Side-chain replacements in a minibinder against a Cryptosporangium DUF6924 protein

The target was a DUF6924 domain-containing protein from Cryptosporangium.

Target sequence: MAALPVDKTLLIRVDYTDPAAWDALLSLVDGGVDSDTELRVVSDPSFDGTTPEDLEGQLGADPERTFAFLADTVTLASPERPVLVVDLDEDPGRAFRVVPAALPDVQSSLELGNRGFGELADAADEDGILRALS

Starting binder sequence: SIREELKEEIERLKEEAEKYAGPSKRTNLHYNRGIKMLEEGEEIEDIMKFIKLFSIYASNQKRRYEEEQRKKNQ

Co-folded model of the target and the binder:
């Protein structure tokens, strides 16, 4: 089968104070390799402190960016490594968190459009963290 | 031709998704992927598999729209 066009999904590091926590996150997301077919990891200190609002402002006009993952201070400080998911399409700037074990399912669902961003955000636990898709 | 029919179906699916969800990046990305597969000469079978996925996507936009209409009527 010939290569299919792929959506460019980003995991953006926005906290640079704890390299060991970052390495641990990468191990959990299955080696977040730079790949056009799955997940593109962005680890550039120029993104230090980037917020969902900043991301919406920078990427909101990009027609190929429908959502992004952010690894922020909460992600790196919490043992569950809850990654922030930021909407860039339906309700730009809206966000919820996902644990690494559920991240592939969230990525797949948003890329296919089987569930909308709001549906996934509403499925998160009461603390705003989605731990499994049912 | 078969490829012209596949292009017309991709265009119809874009219109259908926009009917329920309005213009969106995700709809445009699916549309552009289908058009790119045609332009790059991908196999008919692969394009048909993609059209099935795009059809499911469009059907989900209708479902979400109808769910929102029911919420407004409650």
């Amino acid at each position: 089968m010939a290569a299919l066009p792929v959506d460019k999904t980003l995991l953006i590091r926005v906290d640079y104070t704890d390299p060991a926590a970052w390495d641990a996150l990468l191990s959990l997301v299955d080696g977040g390799v730079d790949s056009d077919t799955e997940l593109r990891v962005v680890s550039d200190p120029s993104f230090d402190g980037t917020t969902p609002e900043d991301l919406e402002g920078q990427l909101g006009a990009d027609p190929e960016r429908t959502f992004a993952f952010l690894a922020d201070t909460v992600t790196l400080a919490s043992p569950e490594r809850p990654v922030l998911v930021v909407d860039l399409d339906e309700d730009p700037g809206r966000a919820f968190r996902v644990v690494p074990a559920a991240l592939p399912d969230v990525q797949s669902s948003l890329e296919l459009g089987n569930r909308g961003f709001g549906e996934l955000a509403d499925a998160a636990d009461e603390d705003g963290i989605l731990r499994a898709l049912s | 031709s078969i490829r012209e029919e596949l292009k017309e179906e991709i265009e119809r699916l874009k219109e259908e998704a926009e009917k329920y969800a309005g213009p969106s990046k995700r709809t445009n990305l699916h549309y552009n992927r289908g058009i790119k597969m045609l332009e790059e000469g991908e196999e008919i079978e692969d394009i048909m598999k993609f059209i099935k996925l795009f059809s499911i996507y469009a059907s989900n936009q209708k479902r979400r729209y109808e769910e929102e209409q029911r919420k407004k009527n409650q």

All structures and outcomes here were predicted by computation and judged at the interface, not measured.

Variant 1. Three binder replacements, histidine 30 to leucine, lysine 36 to threonine and glutamate 67 to isoleucine, ranked about level with the starting design, which remained the template (the best design so far). His30, on helix 2, had packed against target Leu112 and hydrogen-bonded to its backbone. Leu30 did neither, but binder Tyr57 and Asn60 took up similar contacts, perhaps compensating. Ile67 removed a negative charge near target Glu119, and position 36 made no steady contact either way.

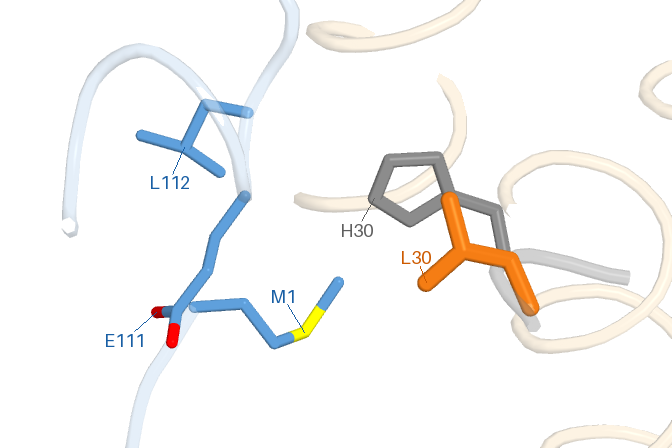
Histidine 30 to leucine near target Glu111 and Leu112, with the old side chain gray, the new one orange and target residues blue. These views use one predicted model apiece and draw its polar contacts as dashes; the text follows the consensus of the predictions, so the two can differ.

Variant 2. Changing lysine 25 to histidine, glutamate 42 to isoleucine and aspartate 46 to methionine ranked far lower, and no reliable pose emerged. Binder Lys25, on helix 2, had hydrogen-bonded to the backbone of target Gly60, Asp62, Arg65 and Leu88. A lysine's charged tip suits such a cluster of backbone oxygens, whereas histidine is shorter and mostly neutral. This was the likeliest cause, since the other two positions had lacked steady target contacts.

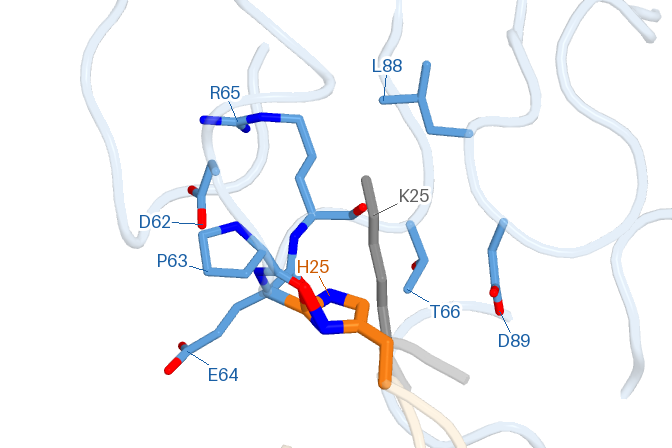
Lysine 25 to histidine, with target Asp62 through Thr66, Leu88 and Asp89.

Variant 3. Glutamate 11 to aspartate, histidine 30 to glutamine and methionine 48 to phenylalanine together ranked far below the template. The binder could not be placed with confidence. Only His30 had made steady contact, with target Leu112, and variant 1 had tolerated its loss, so the contacts left this result unexplained.

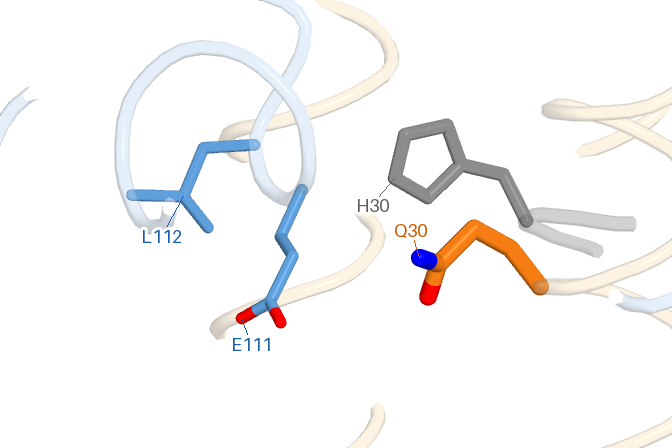
Histidine 30 to glutamine beside target Glu111 and Leu112.

Variant 4. With serine 24 to glutamine, lysine 25 to aspartate and arginine 26 to leucine, the design ranked lower. It adopted a different pose, with Gln24 against target Ala132, Leu26 against target Asp105 and Asp25 without a steady partner. Gone were the Lys25 network and the Arg26 hydrogen bonds to target Thr66 and the backbone of Leu110 and Glu111. Neither aspartate nor leucine can donate such side-chain bonds, which may explain the move.

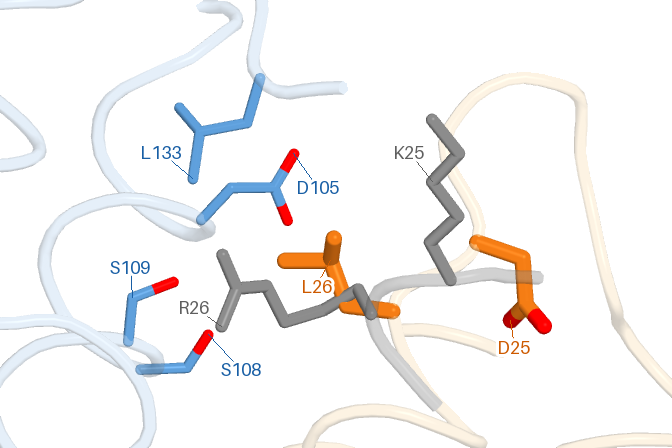
Arginine 26 to leucine and lysine 25 to aspartate, with the old binder laid onto the new pose near target Asp105, Ser108, Ser109 and Leu133.

Variant 5. Lysine 25 to arginine, arginine 33 to lysine and aspartate 46 to leucine ranked far lower and yielded no dependable pose. Arginine kept the charge at position 25, but its broad, flat end may not fit among backbone groups that had surrounded lysine's compact tip. The change at binder Arg33, which had rested on target Leu4, could also have contributed.

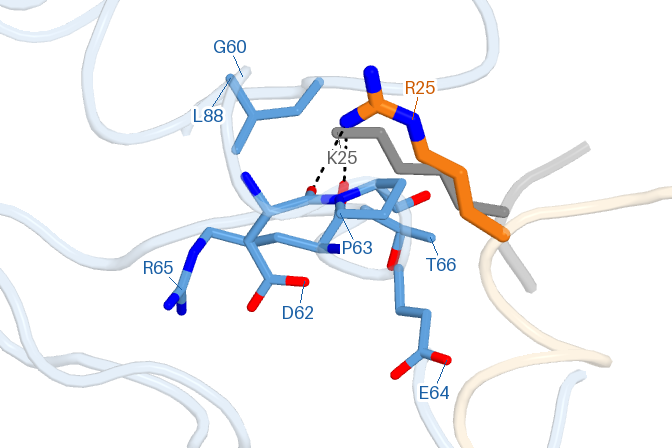
Lysine 25 to arginine, with target Gly60, Asp62 through Thr66 and Leu88.

Variant 6. Replacements of serine 24 to asparagine, lysine 36 to arginine and arginine 64 to leucine ranked much lower. Binder Arg64, on helix 3, had formed salt bridges with target Glu90 and Glu119, whereas uncharged Leu64 only grazed the surface. The pose shifted, and binder Arg26 lost its hydrogen bonds to target Thr66 and Asp89. New salt bridges, from Arg36 to target Glu64 and from Arg26 to target Glu90, apparently could not make up the loss.

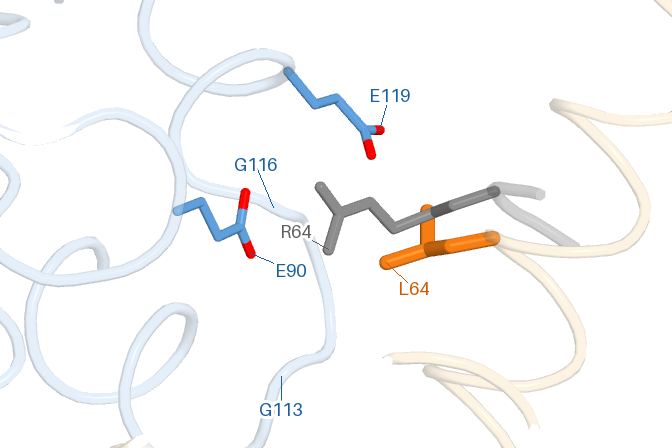
Arginine 64 to leucine near target Glu90, Gly113, Gly116 and Glu119.

Variant 7. Arginine 33 to glutamine, serine 55 to lysine and lysine 72 to arginine ranked higher, and all three entered the template. Binder position 33, on helix 2, gave up its packing against target Leu4, and neither helix 3 replacement made a steady contact. The contacts did not account for the gain, and no single replacement could be credited.

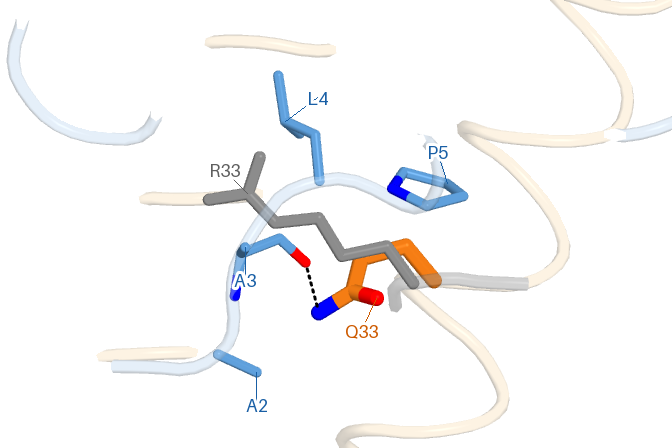
Arginine 33 to glutamine beside target Ala2, Ala3, Leu4 and Pro5.

Variant 8. Pairing lysine 25 to glutamate with asparagine 60 to aspartate ranked far lower, leaving the pose uncertain. Glu25 reversed the charge at a site where backbone oxygens would be expected to repel it. Binder Asn60 had hydrogen-bonded to the backbone of target Asn114, and aspartate lacks its amide donor. Either change could have been damaging on this acidic target.

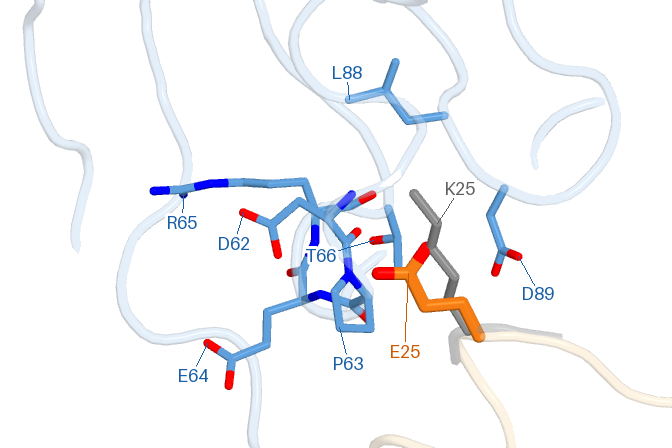
Lysine 25 to glutamate, laid onto the earlier design's pose near target Asp62 through Thr66, Leu88 and Asp89.

Variant 9. The variant carrying histidine 30 to tryptophan, arginine 64 to asparagine and lysine 71 to aspartate ranked far lower. Trp30 packed against target Leu4 instead of Leu112, and Asp71 lost a marginal contact with target Asp122. Short, neutral Asn64 could not keep the salt bridges to target Glu90 and Glu119, and binder Arg63 also lost its bridge to Glu119. As in variant 6, losing Arg64 was a plausible cause.

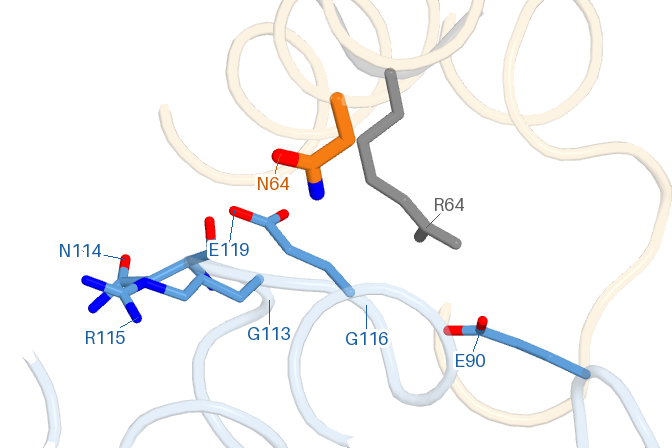
Arginine 64 to asparagine, with target Glu90, Gly113 through Gly116 and Glu119.

Variant 10. Lysine 25 to methionine, arginine 26 to alanine and arginine 64 to histidine ranked far beneath the template. No trustworthy pose was found. Methionine is roughly lysine's size but has no charged tip for the target backbone, alanine cannot hydrogen-bond to target Thr66, and histidine is a poor partner for target Glu90 and Glu119. The three effects could not be separated.

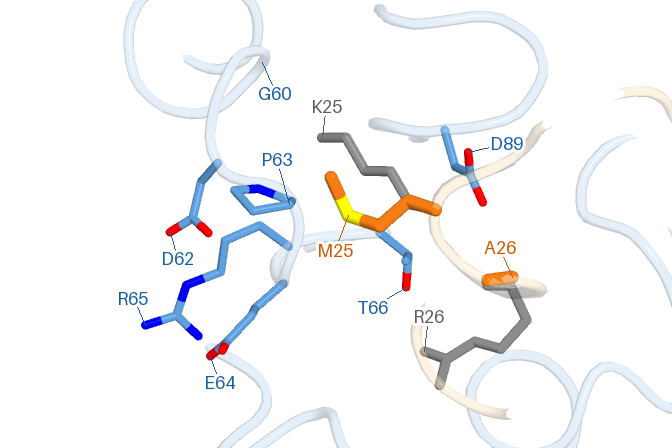
Lysine 25 to methionine and arginine 26 to alanine, laid onto the earlier design's pose near target Gly60, Asp62 through Thr66 and Asp89.

Variant 11. Combining serine 24 to tyrosine, histidine 30 to tyrosine and glutamate 45 to lysine ranked higher, giving a new template with all three. In the loop before helix 2, Ser24 had only brushed target Asp89, while Tyr24 packed against target Glu90. Tyr30 left target Leu112 to pack on Pro5 and hydrogen-bond to the Glu111 backbone, and binder Asn60 bonded to the Leu112 backbone. Lys45 made no steady contact. The larger rings may have helped by covering more surface, even though binder Arg63 lost its salt bridge to target Glu119.

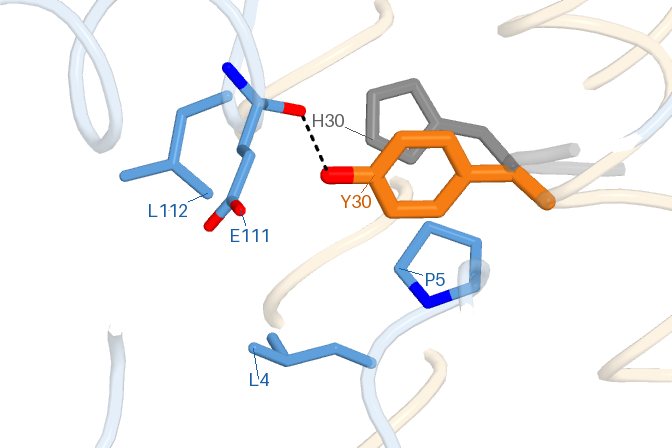
Histidine 30 to tyrosine among target Leu4, Pro5, Glu111 and Leu112.

Variant 12. Phenylalanine 50 to leucine and glutamine 61 to leucine, both on helix 3, ranked higher and were carried forward. Phe50 had lightly touched target Ala2 and Ala3, and Gln61 target Gly113, but neither leucine made a steady contact. The benefit was probably indirect: binder Ile56 now packed against target Leu112, and binder Arg64 gained a hydrogen bond to the backbone of target Gly113.

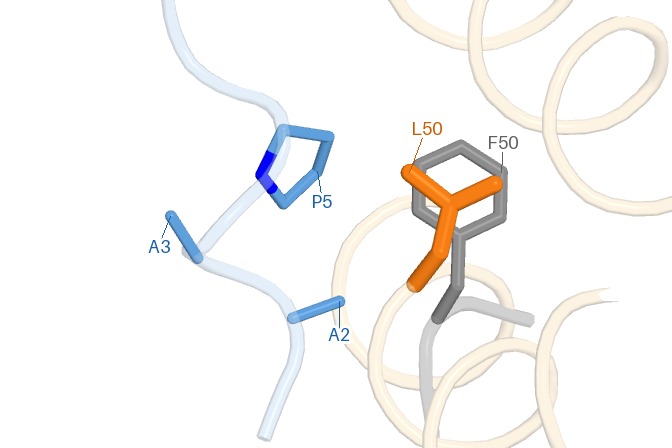
Phenylalanine 50 to leucine near target Ala2, Ala3 and Pro5.

Variant 13. Leucine 29 to asparagine, tyrosine 57 to valine and arginine 64 to tyrosine ranked far lower, with no convincing pose. Binder Leu29 had packed against target Glu64, Tyr57 had covered target Leu112 and Gly113, and Arg64 had held target Glu90 and the Gly113 backbone. Shrinking a nonpolar surface, making another polar and removing a salt bridge could each have contributed.

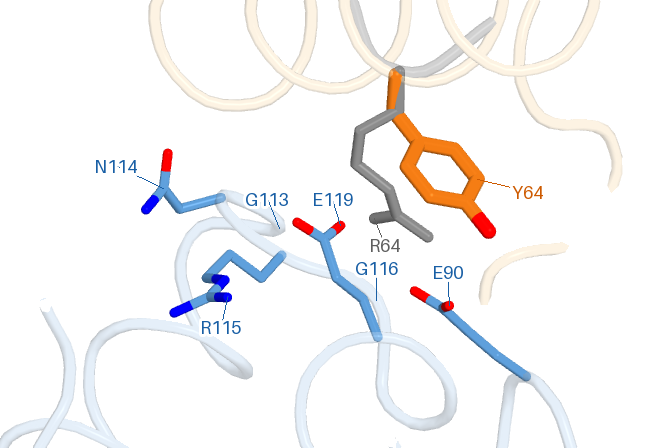
Arginine 64 to tyrosine, laid onto the earlier design's pose near target Glu90, Gly113 through Gly116 and Glu119.

Variant 14. Aspartate 46 to phenylalanine, isoleucine 56 to valine and tyrosine 57 to serine also ranked much lower, without a reliable pose. Binder Ile56 and Tyr57 had both packed against target Leu112, and smaller side chains probably left it poorly covered. Asp46 had no steady target contact, although an indirect effect could not be excluded.

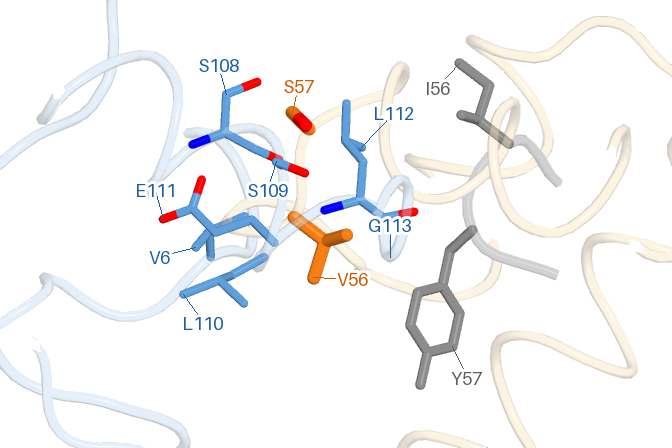
Tyrosine 57 to serine and isoleucine 56 to valine, laid onto the earlier design's pose near target Val6 and Ser108 through Gly113.

Variant 15. Tyrosine 24 to serine, arginine 26 to methionine and glutamate 39 to lysine left the ranking about unchanged and were not kept. Ser24 gave up the packing on target Glu90, and Lys39 made no steady contact. Met26 lost the hydrogen bond to target Thr66, but still packed on Thr66 and Glu111, reached Val6 and kept its backbone bond to Asp89. This suggested that a long, flexible side chain could serve here without a charge.

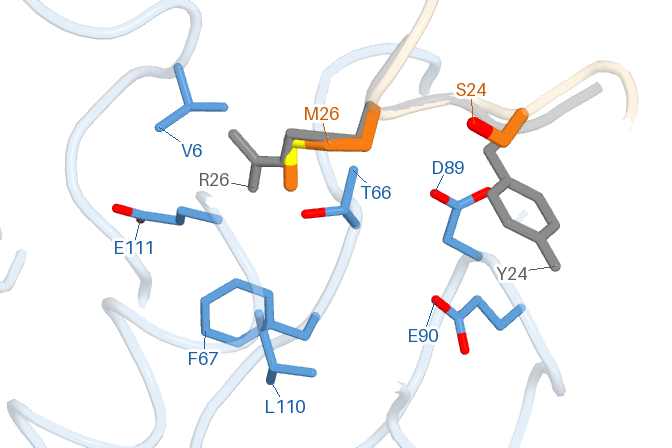
Arginine 26 to methionine and tyrosine 24 to serine, with target Val6, Thr66, Asp89, Glu90 and Glu111.

Variant 16. Leucine 29 to isoleucine with tyrosine 57 to phenylalanine ranked on a par with the template, which was retained. Ile29 still packed against target Glu64, and Phe57 against target Leu112 and Gly113. In light of variants 13 and 14, the ring at position 57 appeared to matter more than its hydroxyl.

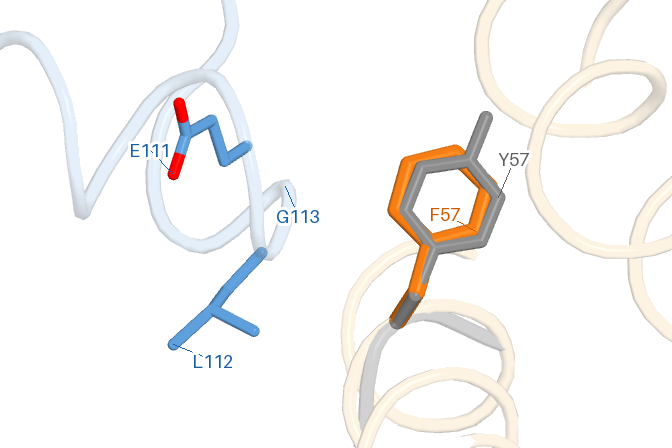
Tyrosine 57 to phenylalanine beside target Glu111, Leu112 and Gly113.

Variant 17. Tyrosine 24 to serine, glutamate 42 to alanine and leucine 53 to lysine ranked far lower. Binder Leu53, on helix 3, had lain close to target Leu4 and Leu112. Lys53 packed on target Asp36 and Leu112 and hydrogen-bonded to the Asp36 backbone, while binder Lys25 and Arg26 both lost their backbone bonds to target Asp89. Since Ser24 had been tolerated in variant 15 and position 42 made no steady contact, a charge beside the nonpolar patch was the leading suspect.

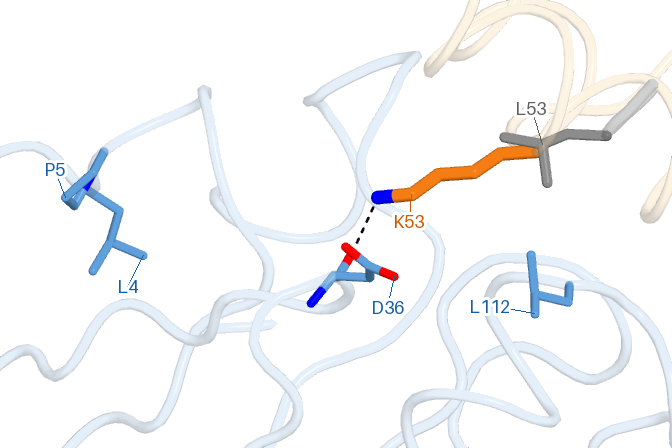
Leucine 53 to lysine near target Leu4, Pro5, Asp36 and Leu112.

The best design overall was variant 12, which ranked far higher than the start and had a confidently predicted interface. It carried Tyr24, Tyr30, Gln33, Lys45, Leu50, Lys55, Leu61 and Arg72.

Final binder sequence: SIREELKEEIERLKEEAEKYAGPYKRTNLYYNQGIKMLEEGEEIKDIMKLIKLFKIYASNLKRRYEEEQRKRNQ

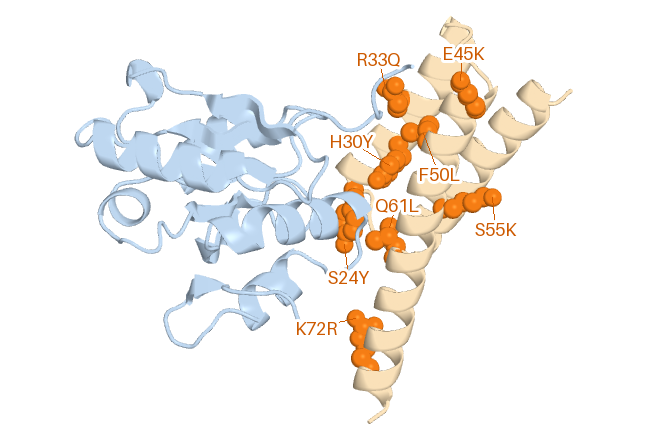
The final complex, with the target pale blue, the binder pale orange and side chains that differ from the start as orange spheres.

The predictions favored two positively charged anchors on the binder: Lys25 against the backbone of target Gly60, Asp62, Arg65 and Leu88, and Arg64 against target Glu90 and the Gly113 backbone. Every variant that altered either ranked lower, even with arginine at 25, though always alongside other replacements.

They also favored nonpolar cover for target Leu112 and Gly113, from binder Ile56 and an aromatic ring at 57, with Asn60 hydrogen-bonding to the target backbone. Binder position 26 accepted arginine or methionine against target Thr66 and Glu111, and position 29 leucine or isoleucine against target Glu64. Tyrosines at 24 and 30 were part of a gain, although the one at 24 appeared dispensable. The predictions argued against replacing either anchor, shrinking the side chains at 56 and 57, or placing a charge at 53.